# Shaping a nanobody against ribosomal protein uL24

The starting design was a 122-residue nanobody, modelled with all three CDRs and part of its framework against the large ribosomal subunit protein uL24. Every structure and binding effect described here was predicted by computer rather than measured.

Target sequence: MAKGLRIKRDDTVKVITGKDRGKTGRVLRVDPGRRRVFVEGLNMRKRHERPQQVPGTQRGSEVGGVVESEGPIHVSNVMLLDPNSGEPSRVGVRREDGRRVRVARRSGEKID

Starting nanobody: QVQLQESGGGLVQAGGSLRLSCAASGNISGADYMGWYRQAPGKEREFVAGIYSDGHTNYADSVKGRFTISRDNAKNTVYLQMNSLKPEDTAVYYCAVKFWSSVDPEATDSYWGQGTQVTVSS

Predicted structure:
């Protein structure tokens, strides 16, 4: 059962294709099931939130409006920026003392 | 070609502050990444701080909260503000400017400065 992405929250990534190509940002969260990441300030989307009832009150207390948030970006459209060099790199996995650690494949250096 | 020159290093007491500057001979407004690295005698060079073209910054854990990287495109300069300096911050500090290709995502042109010595005495 496959799960988990090699890109993690708080990684810095570069968008390498599609909308936002060439832009950089910090990963706010990941969606492993859809193989998507959410990158701060990128793929911004607007939506109208429906008014909703405030808990513990009578109906008639509602909040709504236009919000902007980061939309998903498929993991294949981003590349890790190695924190040790600032350069784009694919992410590999290596075993050290029975533990899996992430490495930047370009340099061979650990990134965790 | 881009040539880089660091300045602002020197001797400072622990707890003091320094601001490093990295002046570029070429236009760095299009640079994808600017970073500061340091190397103490007998040790490998280590990452200190980086700033991306969109203003996003990243710092080594050992300097978070004490160091701030910034850039001034009009002056073609990248800065490192170093506060609350400790003896373990003693090193030669290097700046780097990097450009990556929009065509080949792994292609990078990197330019490095000559280094500036920072010495923190106790």
């Amino acid at each position: 059962m496959a799960k988990g992405l090699r890109i993690k929250r708080d990684d810095t990534v570069k968008v390498i294709t599609g909308k936002d190509r060439g832009k950089t940002g910090r990963v706010l969260r990941v969606d492993p099931g859809r193989r998507r990441v959410f990158v701060e300030g990128l793929n911004m989307r607007k939506r109208h939130e429906r008014p909703q009832q405030v808990p513990g009150t009578q109906r008639g207390s509602e909040v709504g409006g236009v919000v902007e948030s980061e939309g998903p970006i498929h993991v294949s459209n981003v590349m890790l920026l190695d924190p040790n060099s600032g350069e784009p790199s694919r992410v590999g996995v290596r075993r050290e003392d029975g533990r899996r650690v992430r490495v930047a494949r370009r340099s061979g250096e650990k990134i965790d | 070609q881009v040539q880089l020159q660091e300045s602002g290093g020197g001797l400072v007491q622990a707890g003091g502050s320094l601001r490093l500057s990295c002046a570029a001979s070429g236009n760095i407004s299009g640079a994808d990444y600017m970073g500061w690295y340091r190397q103490a005698p007998g040790k490998e060079r280590e990452f200190v701080a980086g700033i991306y073209s969109d203003g996003h910054t990243n710092y080594a854990d050992s300097v978070k909260g004490r160091f701030t990287i910034s850039r001034d495109n009009a002056k073609n300069t990248v800065y490192l503000q170093m506060n609350s300096l400790k003896p373990e911050d003693t090193a030669v500090y290097y700046c780097a400017v990097k450009f990556w290709s929009s065509v080949d995502p792994e292609a990078t042109d990197s330019y490095w400065g000559q280094g500036t010595q920072v010495t923190v005495s106790s």

Residues are numbered sequentially along each chain, without an antibody numbering scheme. The binder's Y33, Y37, F47 and K98 gathered around target residues N84 to E87, where K98 formed a salt bridge with E87. In CDR2, Y52 and H56 rested on target T12, while CDR3 spread across target K14, I16, M79, L81 and P88. Each variant was made from, and compared with, the best design so far, called the parent.

## The CDR2 and CDR3 contacts

As for D to S at position 54, the binder ended up with better predicted binding. This CDR2 aspartate had only grazed target T24 and G25, whereas serine packed against T24, and binder Y52 also reached target G86. A small, neutral side chain probably fitted more comfortably there. The variant became the parent.

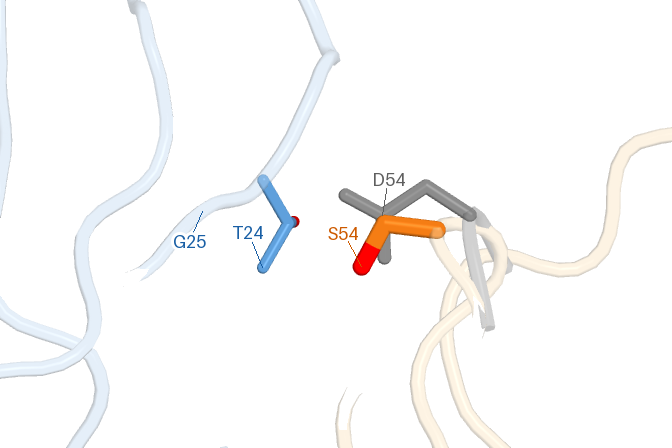
D to S at position 54 beside target T24 and G25, with the old side chain gray, the new one orange and target residues blue. Throughout, dashed lines are the polar contacts of just the one model drawn; the text counts only contacts that most of the models share.

When E to D at position 106 was introduced, the predicted complex was far weaker. In the parent, this CDR3 glutamate lay against target M79 and R90 and hydrogen-bonded to the R90 backbone, while its own backbone bonded to target R106. Aspartate kept the charge but gave no reliable binding arrangement, suggesting that reach mattered. The edit was dropped.

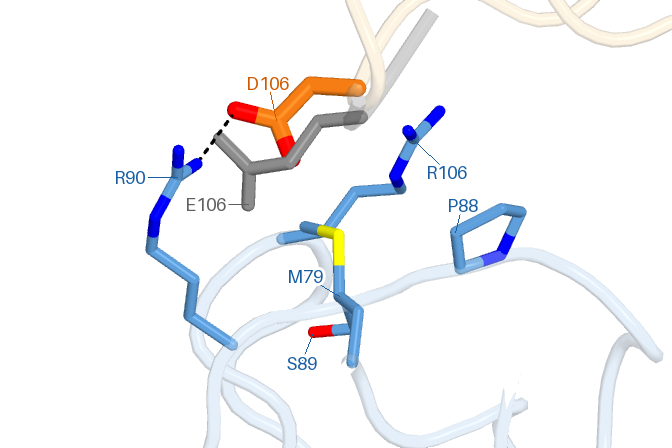
E to D at position 106, with target M79, R90 and R106.

Had the binder taken on D to E at position 32, Y to K at 52, S to Y at 54 and S to E at 101, the predicted result would have been a large loss of binding. Binder D32 and S101 had been peripheral, but Y52 had covered target T12, T24, L81 and G86. Lysine may have suited that uncharged patch poorly, although no dependable pose emerged and no single edit could be blamed.

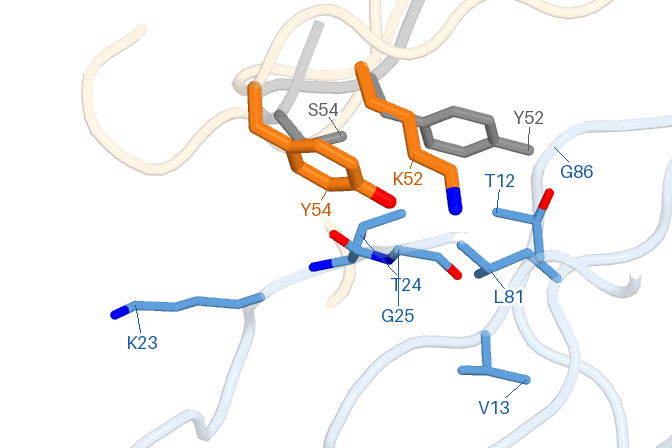
Y to K at 52 and S to Y at 54, overlaid on the parent's pose near target T12, T24 and L81.

As for W to N at position 100, predicted binding stayed about the same. The CDR3 tryptophan had touched target K14, T24, L81 and P88. Asparagine retained only P88 but added a hydrogen bond to the target G86 backbone, and binder Y33 gained contacts with target P83 and N84. These gains may have offset the lost packing. The parent was kept.

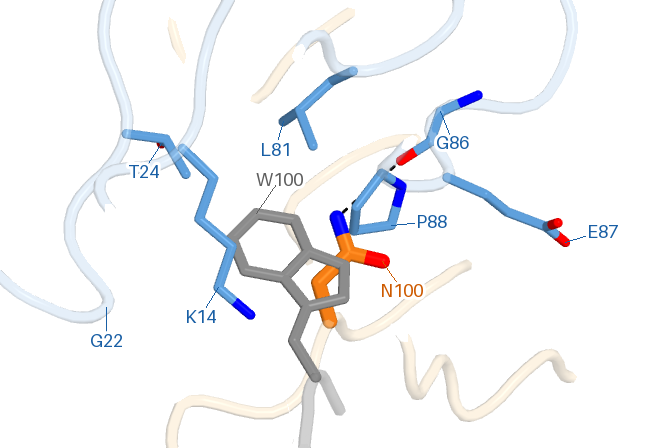
W to N at position 100, with target K14, L81, G86 and P88.

When E to H at position 106 was introduced, the modelled complex was much weaker and its arrangement uncertain. Histidine offered neither glutamate's flexible reach nor a negative charge beside target R90, which may explain why it was a poor substitute.

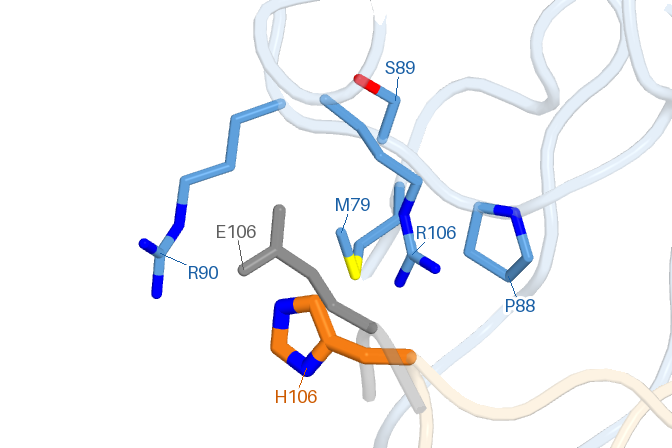
E to H at position 106, with target M79, R90 and R106.

With S to L at position 54, the expected result was a severe loss of binding. Serine had sat against target T24, but the leucine variant could not be placed with confidence. The site probably had little room for a bulky, branched group.

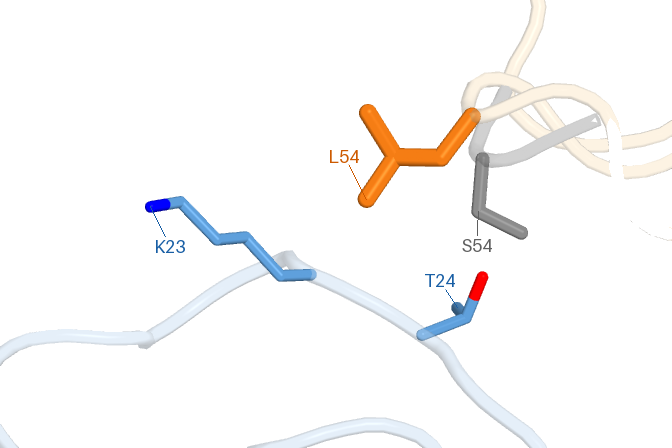
S to L at position 54, with target K23 and T24.

As for P to R at position 105, the binder ended up with worse predicted binding. Arginine preserved this CDR3 proline's packing on target I16 and M79, but the backbone hydrogen bond to target K14 disappeared. It also brought a positive charge near target R90, a likely source of repulsion. Proline stayed.

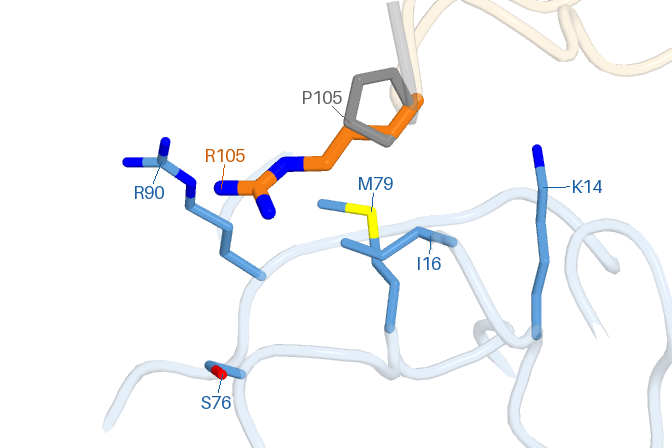
P to R at position 105, with target K14, I16, M79 and R90.

When Y to F at position 52, H to G at 56, W to Y at 100 and E to P at 106 were introduced together, the computed complex was weaker. Binder F52 still covered target T12 and L81, and Y100 bonded to the target G86 backbone. However, glycine gave up the histidine's contacts with target T12 and R26, and proline traded the glutamate's contacts for packing on target P88. A pose could thus survive without E106, but the individual effects were inseparable, and the set was discarded.

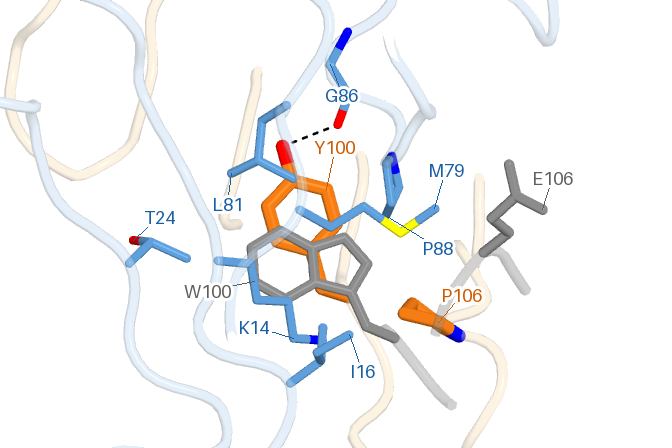
W to Y at 100 and E to P at 106, with target M79, L81, G86 and P88.

Had the binder taken on T to D at position 108, the prediction would have been a steep loss of binding. This CDR3 threonine had packed against target E87. No trustworthy pose was found with aspartate, plausibly because it set one negative charge against another.

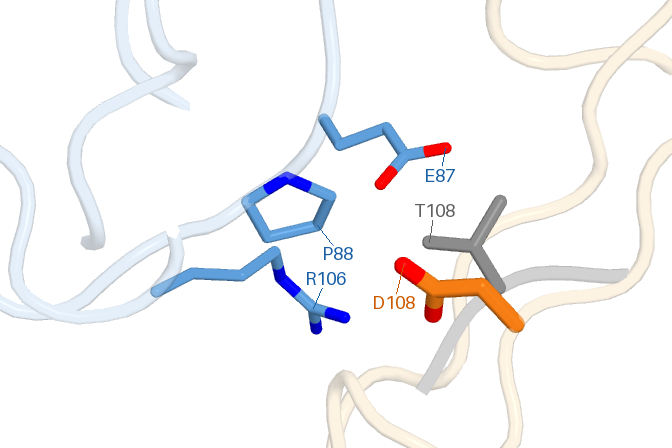
T to D at position 108, overlaid on the parent's pose near target E87 and P88.

As for Y to H at position 52, V to Q at 103, E to D at 106 and T to L at 108, predicted binding was far worse. Binder V103 had only brushed target R21, while the other three residues had made firmer contacts. The variant had no well-defined pose, but aspartate at 106 had done that alone, so little could be learned about its companions.

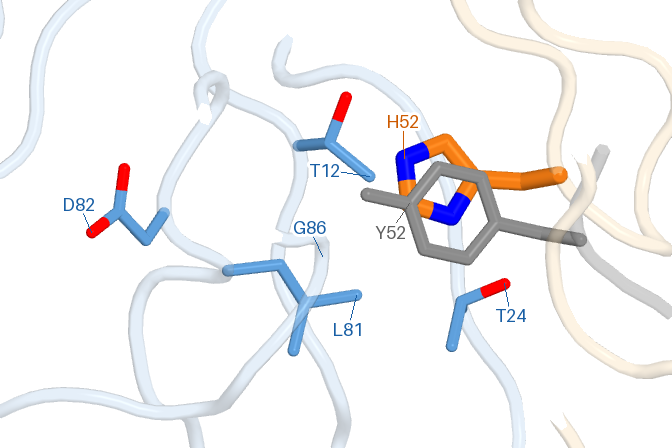
Y to H at position 52, with target T12, T24, L81 and G86.

When S to N at position 54, S to P at 102, E to D at 106 and A to E at 107 were introduced, the predicted complex was again much weaker. Binder S102 had made a backbone hydrogen bond to target R21, and A107 had lightly touched target R106. Proline restricts a backbone and could have disturbed that bond, but aspartate at 106 might itself account for the unresolved pose.

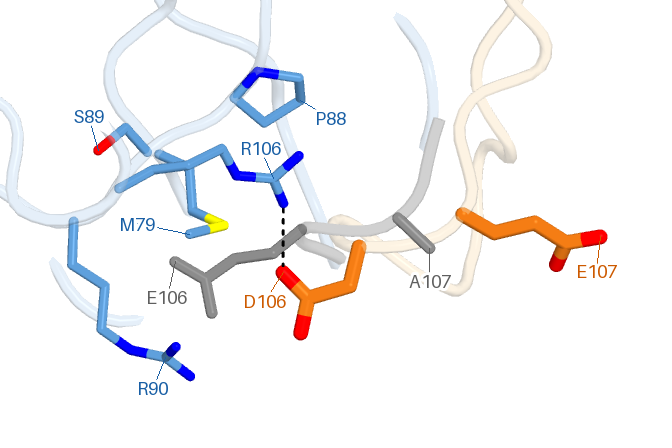
E to D at 106 and A to E at 107, with target M79, R90 and R106.

## CDR1 and the aromatic contacts

With Y to H at position 33, the predicted result was a loss of binding. Both rings packed on target G86 from CDR1. Elsewhere, binder H56 lost its packing on target R26, while S54 gained a hydrogen bond to target T24. These mixed changes did not clearly explain the outcome, and tyrosine was retained.

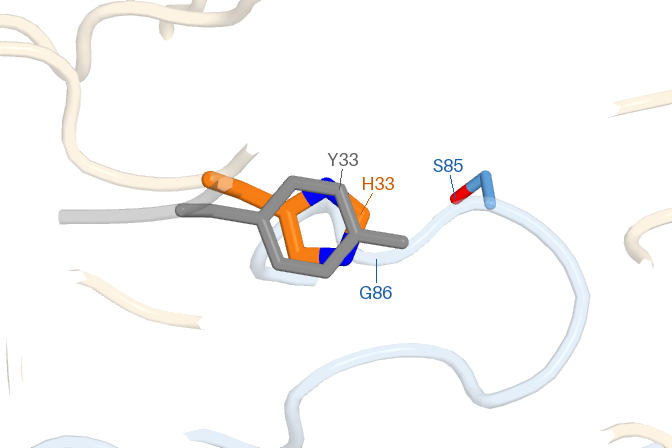
Y to H at position 33, with target S85 and G86.

As for W to F at position 100, the binder ended up with far better predicted binding. Phenylalanine let go of target T24 but kept K14, L81 and P88. Three neighbours gained hydrogen bonds: binder Y37 to the target N84 backbone, Y52 to the G86 backbone and S54 to T24. The smaller ring may have let the interface settle while preserving packing that asparagine had surrendered. This variant became the parent.

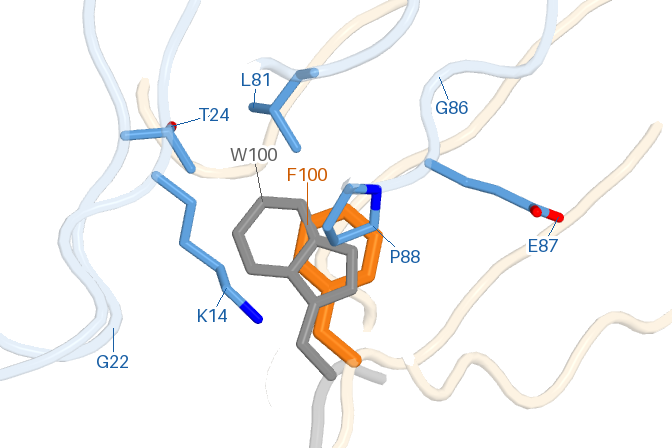
W to F at position 100, with target K14, T24, L81 and P88.

## The target strands and the loops across them

When H to V at position 56, T to V at 57, S to L at 102 and T to V at 108 were introduced, the predicted complex was tighter. Binder V56 packed on target G25 and R26, where histidine had touched T12 and R26. Position 57, previously without a lasting contact, made a backbone hydrogen bond to target R26, which binder N58 also engaged.

In CDR3, L102 kept the backbone bond to target R21 and added packing against it, while V108 touched target P88 as well as E87. Nonpolar groups can rest on the hydrocarbon stems of charged residues, which may have helped, though no edit could be credited alone. All four passed into the new parent.

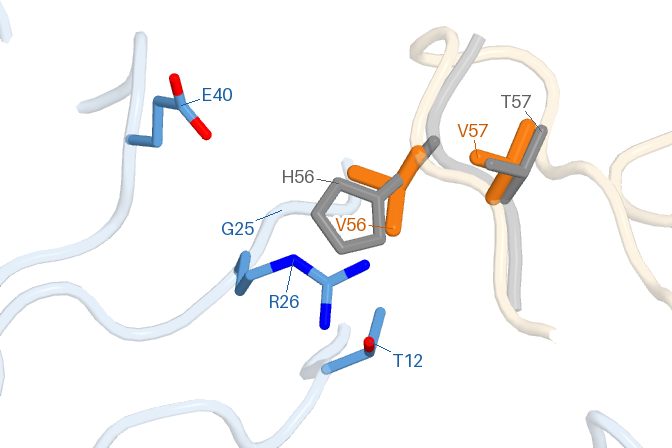
H to V at 56 and T to V at 57, with target T12, G25 and R26.

Had the binder taken on Y to P at position 52, the expected result would have been a large loss of binding. Proline abandoned tyrosine's contacts with target T12, L81 and G86 and touched T24 and G25 instead. The binder shifted, and its Y37 lost both hydrogen bonds to the target backbone. The aromatic ring had probably helped hold the whole interface in register.

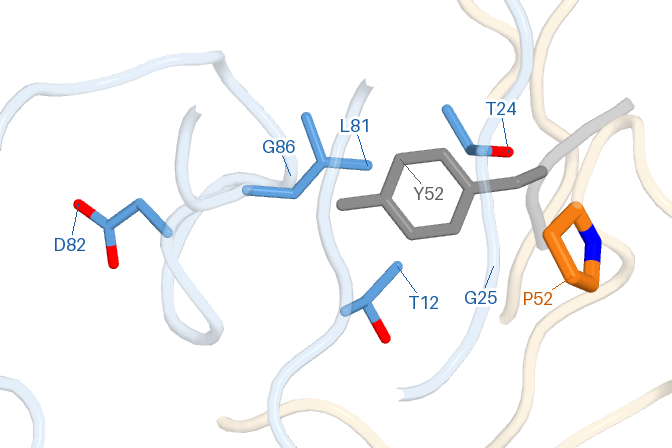
Y to P at position 52, with target T12, T24, G25, L81 and G86.

As for D to T at position 32, Y to V at 33, L to Y at 102 and P to F at 105, modelled binding was far worse. Binder D32 had made no lasting contact, but Y33 had covered target S85 and G86, L102 had met R21, and P105 had rested on I16 and M79. Removing one aromatic ring and adding two may have spoiled the fit, but without a credible pose the cause remained open.

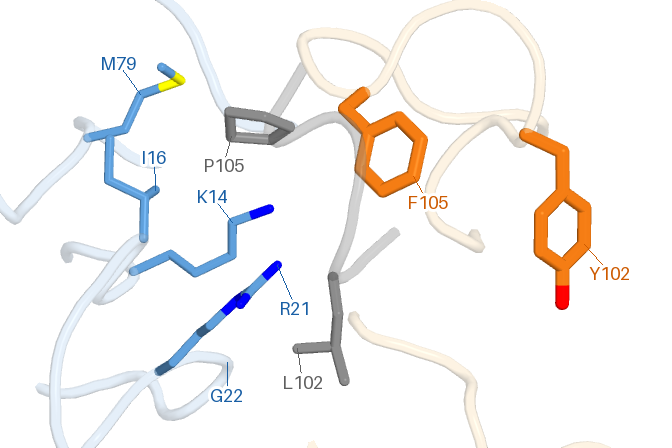
L to Y at 102 and P to F at 105, overlaid on the parent's pose near target I16, R21 and M79.

When S to G at position 54 was introduced, the complex was predicted to be essentially no different. Glycine lost the hydrogen bond to target T24 and scarcely reached it, while binder Y52 picked up T24 and V56 picked up target T12. Small size therefore seemed to matter more than the hydroxyl. The parent kept its serine.

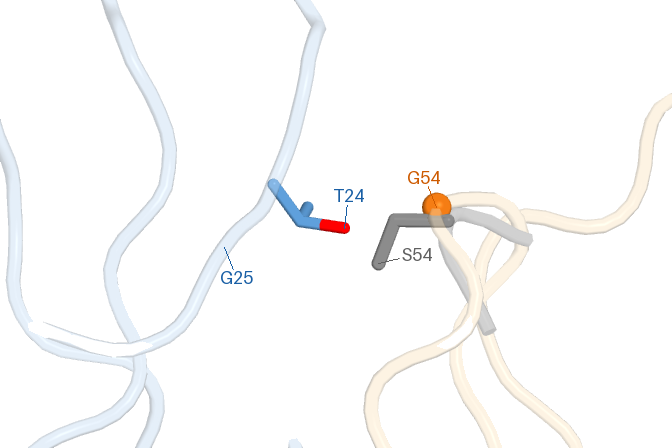
S to G at position 54, with target T24 and G25.

## The assembled interface

The best design carried S54, V56, V57, F100, L102 and V108. It had a confidently modelled interface and was predicted to bind far better than the starting nanobody.

Final nanobody: QVQLQESGGGLVQAGGSLRLSCAASGNISGADYMGWYRQAPGKEREFVAGIYSSGVVNYADSVKGRFTISRDNAKNTVYLQMNSLKPEDTAVYYCAVKFFSLVDPEAVDSYWGQGTQVTVSS

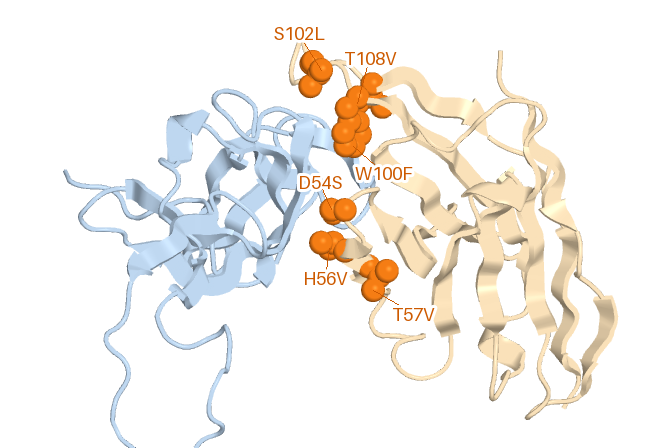
The whole final complex, with the target pale blue, the binder pale orange and side chains that differ from the start as orange spheres.

The predictions favored aromatic residues at the centre: binder Y52 over target T12, L81 and G86, and phenylalanine at 100 against K14, L81 and P88. Binder Y33, Y37, F47 and K98 held the target's N84 to E87 segment, although only Y33 was varied. Position 54 suited a small, neutral residue beside target T24. Position 105 favored proline on target I16 and M79, and 106 favored glutamate, which in the final model formed a salt bridge with target R90. Nonpolar side chains at 56, 57, 102 and 108 were favored as a group.

The same predictions argued against bulk at 54, proline at 52, histidine at 33, and aspartate or histidine at 106. They also disfavored placing like charges together, whether arginine at 105 near target R90 or aspartate at 108 near target E87.